The target was an arsenate reductase from Flavobacteriaceae. The site centred on a helix, the loop after it and the adjoining strand.

Target sequence: MGVTSKSERQINFYYYPGHKLAKDCLAYAASSDAILNAINIEKTKITGTQWVELAEKLGKNVTDLLETEHPVYAELYGKDSRVSQEDAIKILQNHPEVLIYPIAVRGDKAIYAKMMTDILKLTKSDLENALEE

Starting nanobody (VHH) sequence: QVQLQESGGGLVQAGSSLRLACAATGSISSFNNVGWYRQAPGKQRGMVAIIFSNDDIFYADSVKGRFTISRDNAKNTVYLQMNSLKPEDTATYYCHAKDRSSSGGLVLGKSYWGQGTQVTVSS

Here is the predicted structure of the unmutated complex.
């Protein structure tokens, strides 16, 4: 064998469609050479297991994925309040607008897309990426 | 090799409608996305509308509700219906298409741009 799955070889881009940064990333990617498999988390329910896996690939807890100053979060839980991981998963499933950044994943590597060009970090070869460390 | 040719631009009065067409020629296996961009003098090129292969569509906020992107896969043609045109819509409109590499380019695709068609909206 030795061939990774298509899902692990492509760039999976998890986003909320109402966020300007996410729209900017998708528009940038659309006009660039990059191909994103775009996953609209408002329309596609991400399971609790998938949220944990995304956080782990980022080196984070699911609670770190929340924008705790977001008006929806502040109204429901209090500004900057802490929640359990189980509650963070439910929050992301019911209120995907509180996701702090879009998440781009290729295989075992995950990054926040904090700016629209960050997705290019996932188009480099594994060897080229290792040499840049 | 893919070539894109825009048509349908022109000079119109505010409030008018125009329909742009972008015809693709040459061989392509599939588009990841196709879209319309515009550039006014002294400004950067900006996204107007994008349609992805799964039919997801994105519009710039400034044109949402007035412009409609569509495609006819049988004719390899993408359209931009522009209604309620305003002077600020004056720009060169560019068609763009991104094709997937046939060599298994799951993360990189090839971009093609048209030469542009002028839209001028007078008050």
């Amino acid at each position: 064998m030795g061939v990774t799955s298509k899902s692990e070889r492509q760039i999976n881009f998890y986003y909320y469609p109402g966020h300007k940064l996410a729209k900017d990333c998708l528009a940038y990617a659309a006009s660039s050479d990059a191909i994103l498999n775009a996953i609209n988390i408002e329309k596609t329910k991400i399971t609790g297991t998938q949220w944990v896996e995304l956080a782990e690939k980022l080196g984070k807890n699911v609670t770190d994925l929340l924008e705790t100053e977001h008006p929806v979060y502040a109204e429901l839980y209090g500004k900057d309040s802490r929640v359990s991981q189980e509650d963070a998963i439910k929050i992301l499933q019911n209120h995907p607008e509180v996701l702090i950044y879009p998440i781009a994943v290729r295989g075992d590597k995950a990054i926040y897309a904090k700016m629209m060009t960050d997705i290019l970090k996932l188009t480099k070869s594994d060897l080229e990426n290792a040499l840049e460390e | 090799q893919v070539q894109l040719q825009e048509s349908g631009g022109g000079l119109v009065q505010a409030g008018s409608s125009l329909r742009l067409a972008c015809a693709a020629t040459g061989s392509i296996s599939s588009f990841n996305n196709v879209g319309w961009y515009r550039q006014a003098p002294g400004k950067q090129r900006g996204m107007v509308a994008i349609i992805f292969s799964n039919d997801d569509i994105f519009y710039a906020d400034s044109v949402k509700g007035r412009f409609t992107i569509s495609r006819d896969n049988a004719k390899n043609t993408v359209y931009l219906q522009m209604n309620s045109l305003k002077p600020e819509d004056t720009a060169t409109y560019y068609c763009h298409a991104k094709d997937r590499s046939s060599s298994g380019g799951l993360v990189l695709g090839k971009s093609y741009w048209g030469q542009g068609t002028q839209v001028t909206v007078s008050s």

Residues were numbered sequentially along each chain, not by an antibody scheme. Initially, the binder's CDR2 and framework lay against the target helix (K23 to S31), CDR1 touched the helix and strand (I35 to N40), and CDR3 ran along the intervening loop (S32 to A34).

All structures were modelled, and computation rather than measurement decided whether a swap strengthened, weakened or maintained binding. Each trial was built on, and compared with, the best design so far, called the template.

## Trial 1: N33T and G105Y

Combining N33T in CDR1 with G105Y in CDR3 gave a far poorer predicted binder. N33 had rested on target A30 and hydrogen-bonded to its backbone, while G105 only grazed target I35. The variant could not be placed reliably, so its contacts were unknown, and neither swap could be singled out.

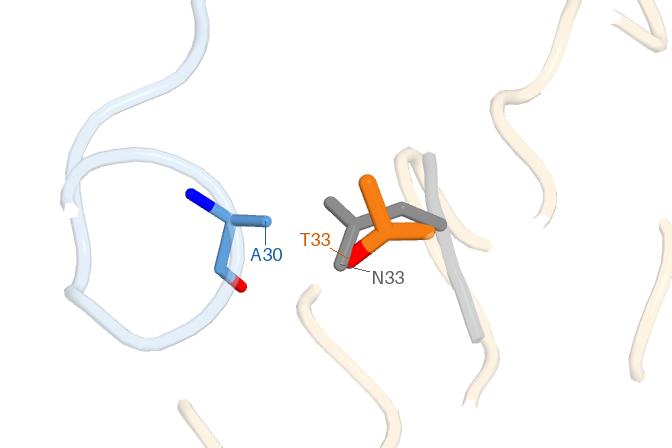
N33T overlaid on the template's pose beside target A30, with the old side chain gray, the new one orange and the target blue. Here and below, any dashes link polar atoms that lie close in one sampled model; the text counts only contacts that most of the models share.

## Trial 2: N33R

N33R alone ranked far lower. No dependable binding geometry emerged. Arginine is much longer than asparagine and may have been unable to reproduce the short amide's close fit against the backbone of target A30.

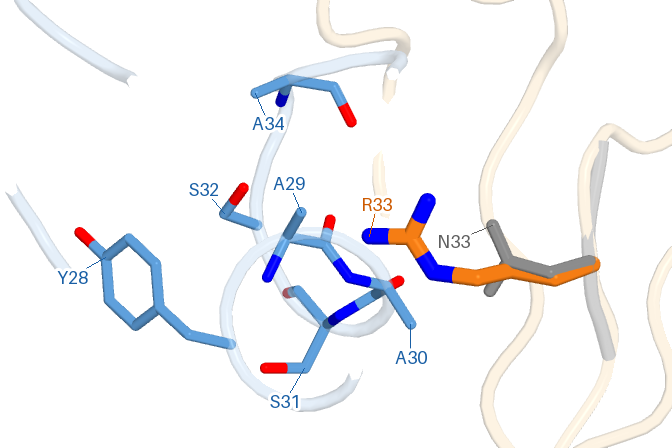
N33R overlaid on the template's pose, with target Y28 to S32 and A34.

## Trial 3: L108M and G109L

The adjacent CDR3 swaps L108M and G109L were predicted to be strongly deleterious. L108 had lain against target D33 and T123, and G109 had formed a main-chain hydrogen bond with that same aspartate. A bulky residue replacing glycine might obstruct this pairing, but the variant's placement was uncertain and L108M could also have contributed.

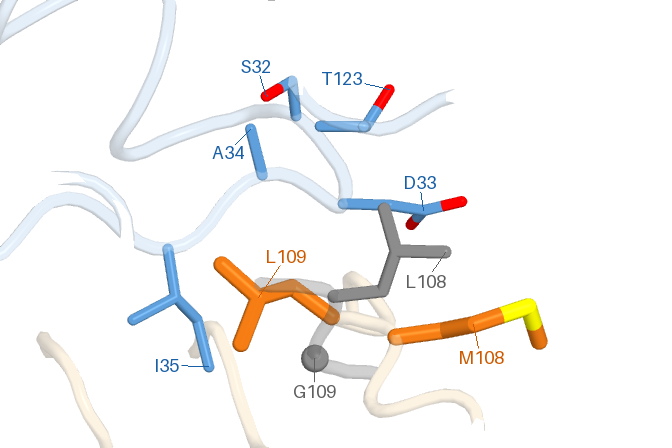
G109L and L108M overlaid on the template's pose, with target S32 to I35 and T123.

## Trial 4: N33S and S111G

Predicted affinity was much lower with N33S in CDR1 and S111G in CDR3. Both original side chains had hydrogen-bonded to the target backbone, N33 at A30 and S111 at S32. Serine has less reach than asparagine and glycine has no hydroxyl, so both bonds were plausibly at risk, although no reliable complex was available to show this.

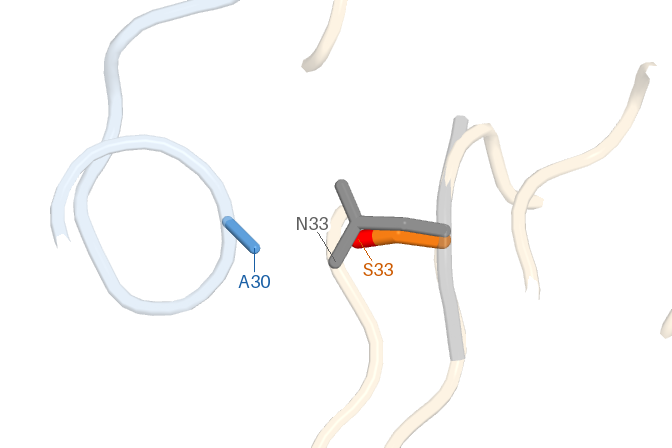
N33S overlaid on the template's pose beside target A30.

## Trial 5: S53D

The CDR2 swap S53D produced a far better predicted binder, which became the template. Neither serine nor aspartate held a stable contact with the target here. Elsewhere, binder N32 gained a hydrogen bond to the backbone of target L36, and binder K98 stopped packing against target A30. The effect may have been indirect, through loop conformation, as the local contacts did not explain it.

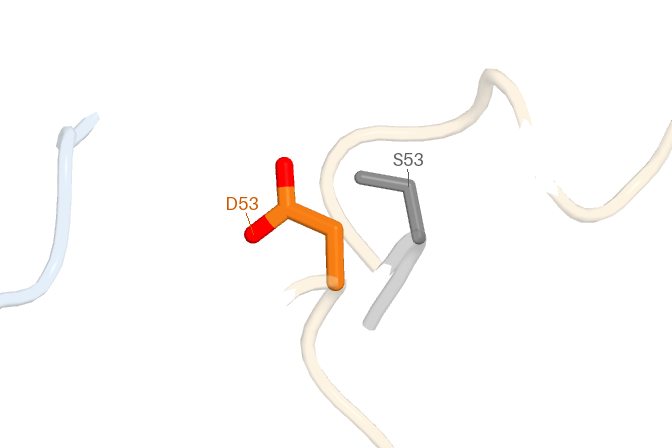
S53D, with no target residue near enough to be drawn.

## Trial 6: F58L and G104R

With F58L in CDR2 and G104R in CDR3, the design ranked higher, and both swaps were carried forward. F58 had touched target Y15, K23 and L26. The smaller leucine kept K23 and L26 and exchanged Y15 for A27, staying on the helix. G104 had made no lasting contact, whereas R104 lay against target D33 and formed a salt bridge with it. Either the aliphatic fit or the charge pairing could have supplied the gain.

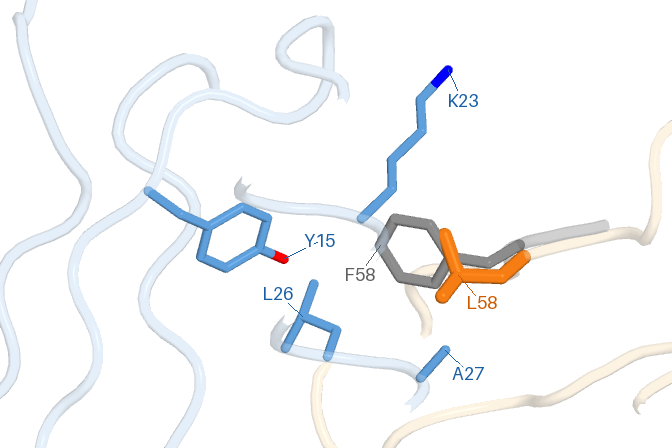
F58L with target Y15, K23, L26 and A27.

## Trial 7: N32I

N32I in CDR1 was far inferior by the score. Isoleucine still touched target I35, but its nonpolar side chain could not keep the hydrogen bond to the backbone of target L36. CDR2 also lost hydrogen bonds, from N54 to target Y15 and A38 and from D56 to target N40. Added packing along the helix did not compensate, suggesting that the amide helped align the binder on the strand.

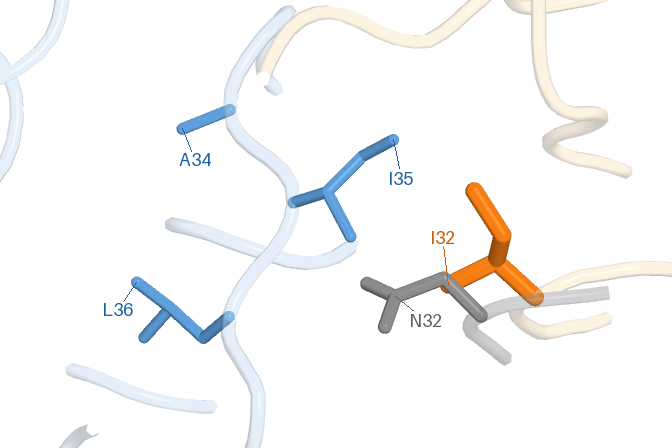
N32I with target A34, I35 and L36.

## Trial 8: F52Y and G109S

Pairing F52Y in CDR2 with G109S in CDR3 lowered predicted affinity sharply. F52 had packed against target L26 and A30, which tyrosine scarcely reached, perhaps because its hydroxyl suited this nonpolar patch poorly. S109 kept the main-chain bond to target D33 and added contact with I35. Binder N32 and N54 lost their hydrogen bonds to target L36 and Y15, respectively, and either swap could have been responsible.

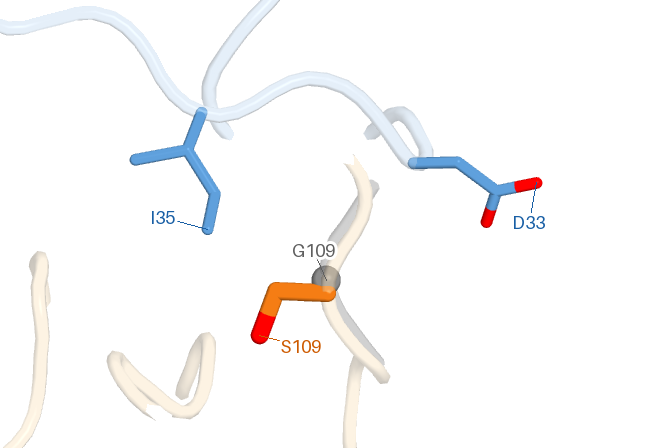
G109S with target D33 and I35.

## Trial 9: N32L and L108G

The variant carrying N32L in CDR1 and L108G in CDR3 ranked far lower. Like isoleucine, L32 touched target I35 without bonding to L36. L108 had contacted target D33, T123, D126 and L127, whereas glycine merely brushed D33 and I35. The binder shifted, and its R104 lost the salt bridge to target D33. Both the missing amide and the reduced packing may have mattered.

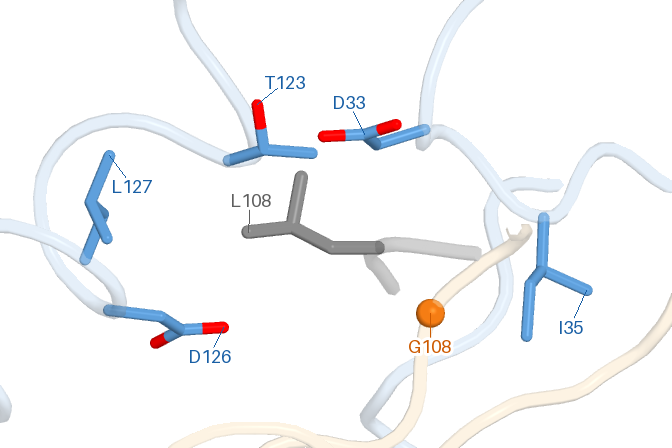
L108G with target D33, I35, T123, D126 and L127.

## Trial 10: N32R and K98R

Together, N32R in CDR1 and K98R in CDR3 were predicted to be highly deleterious. N32 had bonded to the target strand, and K98 to the backbone of target A29, S32 and A34. Lysine's compact ammonium group can sit among carbonyls at a helix end, where arginine's broad tip may fit less well. With two swaps and no trustworthy model of the complex, this remained conjecture.

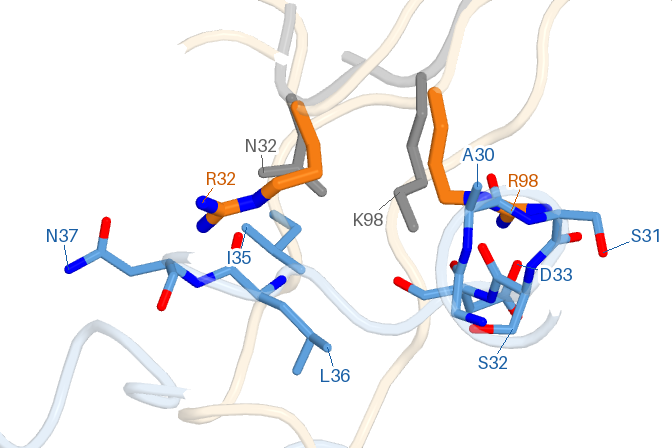
K98R and N32R overlaid on the template's pose, with target A29 to D33 and I35 to N37.

## Trial 11: F52L and S111H

F52L in CDR2 with S111H in CDR3 was superior by the score, and this variant became the template. L52 kept contact with target L26 but gave up A30. S111 had by now only skimmed target S32, whereas histidine packed against S31 and hydrogen-bonded to D33 and the S32 backbone.

Binder D53 now lay against target N37 and A38 and bonded to the A38 backbone, while binder R104 lost its salt bridge. Histidine's longer polar reach may have helped, or the smaller leucine may have let CDR2 settle onto the strand; the trial did not separate these effects.

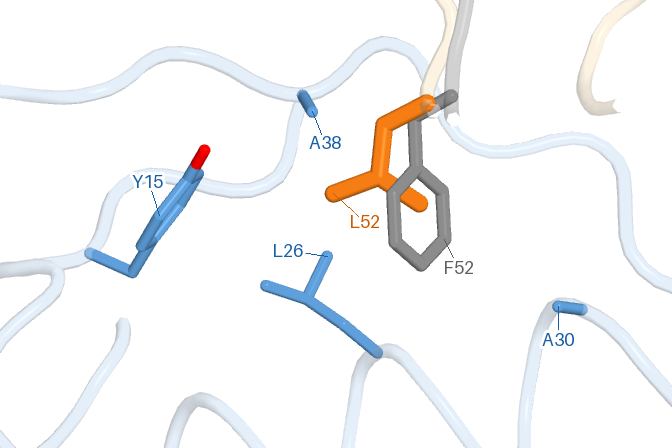
F52L with target Y15, L26, A30 and A38.

## Trial 12: D56Q

The single CDR2 swap D56Q made a poorer predicted binder. Aspartate had hydrogen-bonded to target Y15 and N40 and formed a salt bridge with K43. Of these partners, the longer, neutral glutamine kept only Y15, and binder D53 also lost its packing on the strand. A carboxylate therefore appeared to suit this polar, positively charged spot.

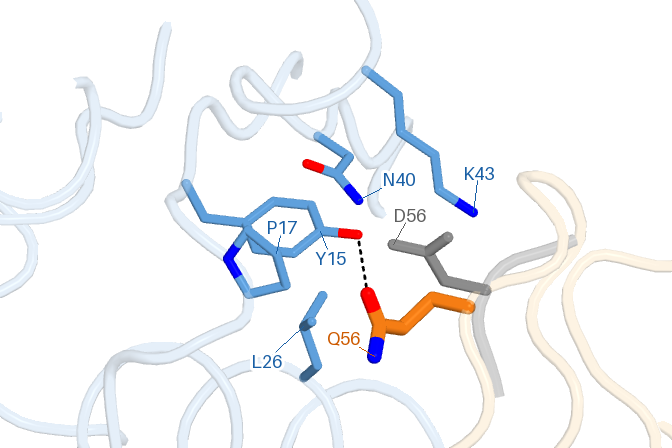
D56Q with target Y15, P17, L26, N40 and K43.

## Trial 13: I50L and D56E

Predicted affinity was lower after the conservative CDR2 swaps I50L and D56E. Glutamate preserved the interactions with target Y15, N40 and K43. I50 had packed against target A30, but leucine made only glancing contact with A27 and A30, and binder R100 lost its hydrogen bond to target N37. Looser helix packing was a plausible cause, although a cost from glutamate's extra length could not be excluded.

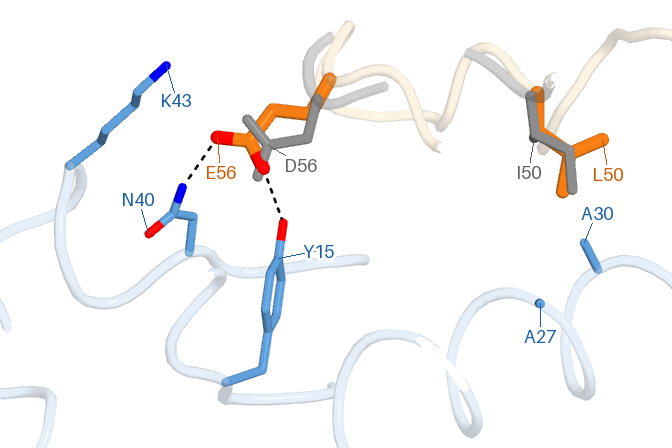
D56E and I50L with target Y15, A27, A30, N40 and K43.

## Trial 14: G105F

G105F in CDR3 was predicted to be neutral, so the template was retained. The glycine backbone had hydrogen-bonded to target R9, whereas phenylalanine lay against target N129 and A130. Neighbouring binder L106 left A130 for target R9 and D126. The loop seemed to trade one set of contacts for another of similar worth.

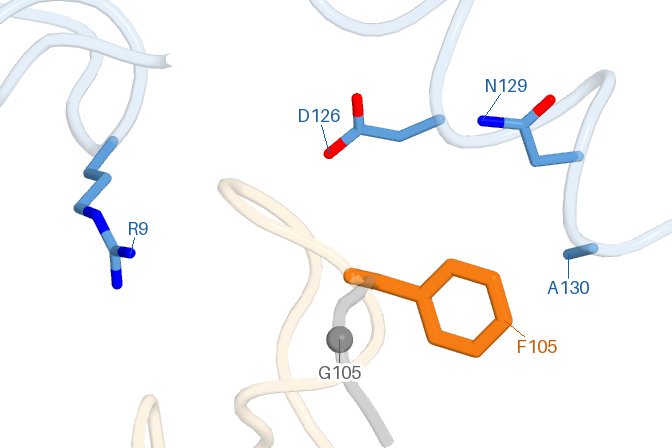
G105F with target R9, D126, N129 and A130.

## Trial 15: I50R and H111Y

Introducing I50R in CDR2 and H111Y in CDR3 gave a much poorer predicted binder, for which no reliable placement was found. Arginine put a long, charged side chain where isoleucine had met the methyl group of target A30. Tyrosine may have been too large to reproduce histidine's hydrogen bonds to target S32 and D33. Either mismatch could have accounted for the result.

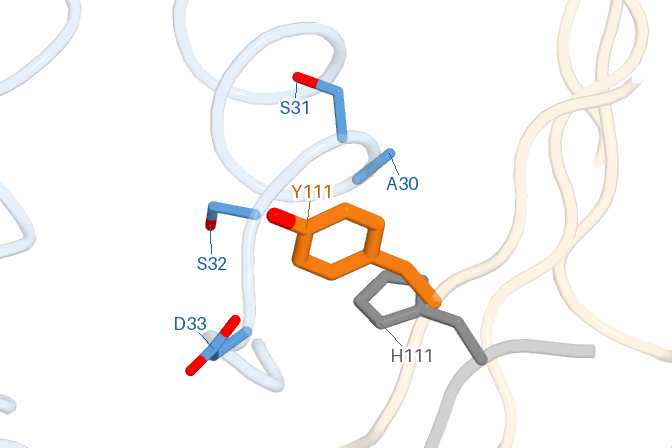
H111Y overlaid on the template's pose, with target A30 to D33.

## Trial 16: D53W and N54R

The CDR2 pair D53W and N54R ranked lower. Both original residues had hydrogen-bonded to the backbone of target A38, and N54 also to target Y15 and K43. W53 instead lay on target Q10, L36 and N37, while R54 bonded to N37 and touched I39. Binder D56 lost its hold on target N40. The larger residues found new partners, but apparently at the expense of a more valuable polar network.

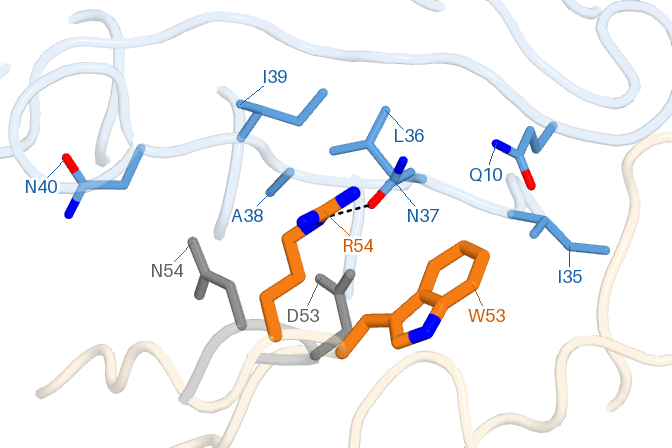
N54R and D53W with target Q10 and I35 to N40.

## Trial 17: D56F and H111R

D56F in CDR2 combined with H111R in CDR3 was greatly inferior by the score. Phenylalanine packed against target Y15, P17 and L26 but forfeited aspartate's hydrogen bonds and its salt bridge to K43. R111 stayed engaged, bonding to the backbone of target S31 and pairing with D33. Binder N33 and I50 both lost their packing on target A30. Removing the carboxylate probably contributed, as with D56Q, though arginine's share was unresolved.

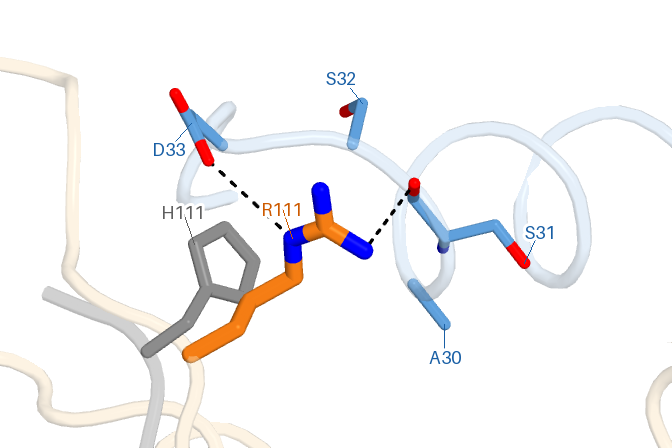
H111R with target A30, S31, S32 and D33.

## Trial 18: V107Y

V107Y in CDR3 ranked about level with the template and was not adopted. Valine had touched target R9, and tyrosine extended this to Q10 and I35, while binder L108 gained contact with target D126. As with G105F, an aromatic ring in this part of the loop brought no clear predicted benefit.

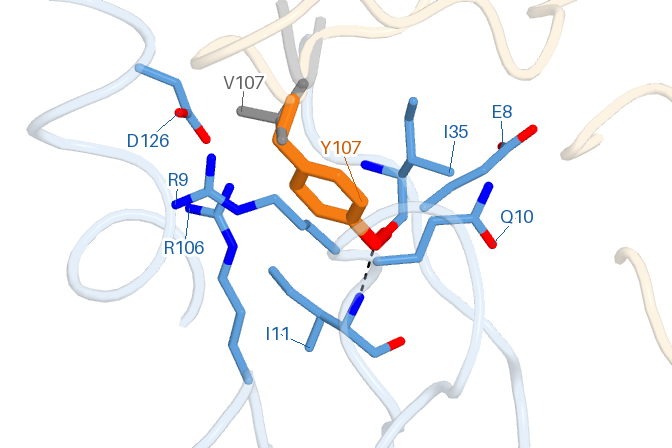
V107Y with target E8 to I11, I35, R106 and D126.

## The resulting design and the target's preferences

The best design overall came from trial 11 and ranked far higher than the start. It carried F52L, S53D, F58L, G104R and S111H.

Final sequence: QVQLQESGGGLVQAGSSLRLACAATGSISSFNNVGWYRQAPGKQRGMVAIILDNDDILYADSVKGRFTISRDNAKNTVYLQMNSLKPEDTATYYCHAKDRSSSRGLVLGKHYWGQGTQVTVSS

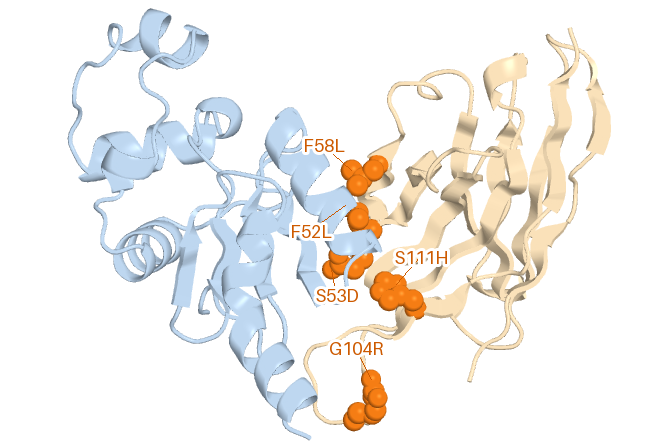
The whole final complex, with the target pale blue, the binder pale orange and side chains that differ from the start as orange spheres.

The predictions favored a binder that hydrogen-bonded to the target's exposed backbone. Short polar side chains served the strand, with binder N32 at target L36 and binder D53 and N54 at target A38. Beside them, binder D56 supplied a carboxylate for target Y15, N40 and K43. The helix end and loop were held by the binder's K98 amine, H111 ring and G109 main chain. Along the helix, the preferred design set the aliphatic I50, L52 and L58, together with N33, against target L26, A27 and A30.

Single swaps argued against isoleucine at binder position 32, arginine at 33 and glutamine at 56. Paired swaps suggested, less conclusively, avoiding bulk at 53, 54 and 109, changes to I50 or K98, and removal of the L108 side chain. Positions 105 and 107 tolerated aromatic residues without clear gain. Overall, the predictions favored preserving well-placed hydrogen bonds and the D56 salt bridge over adding hydrophobic surface.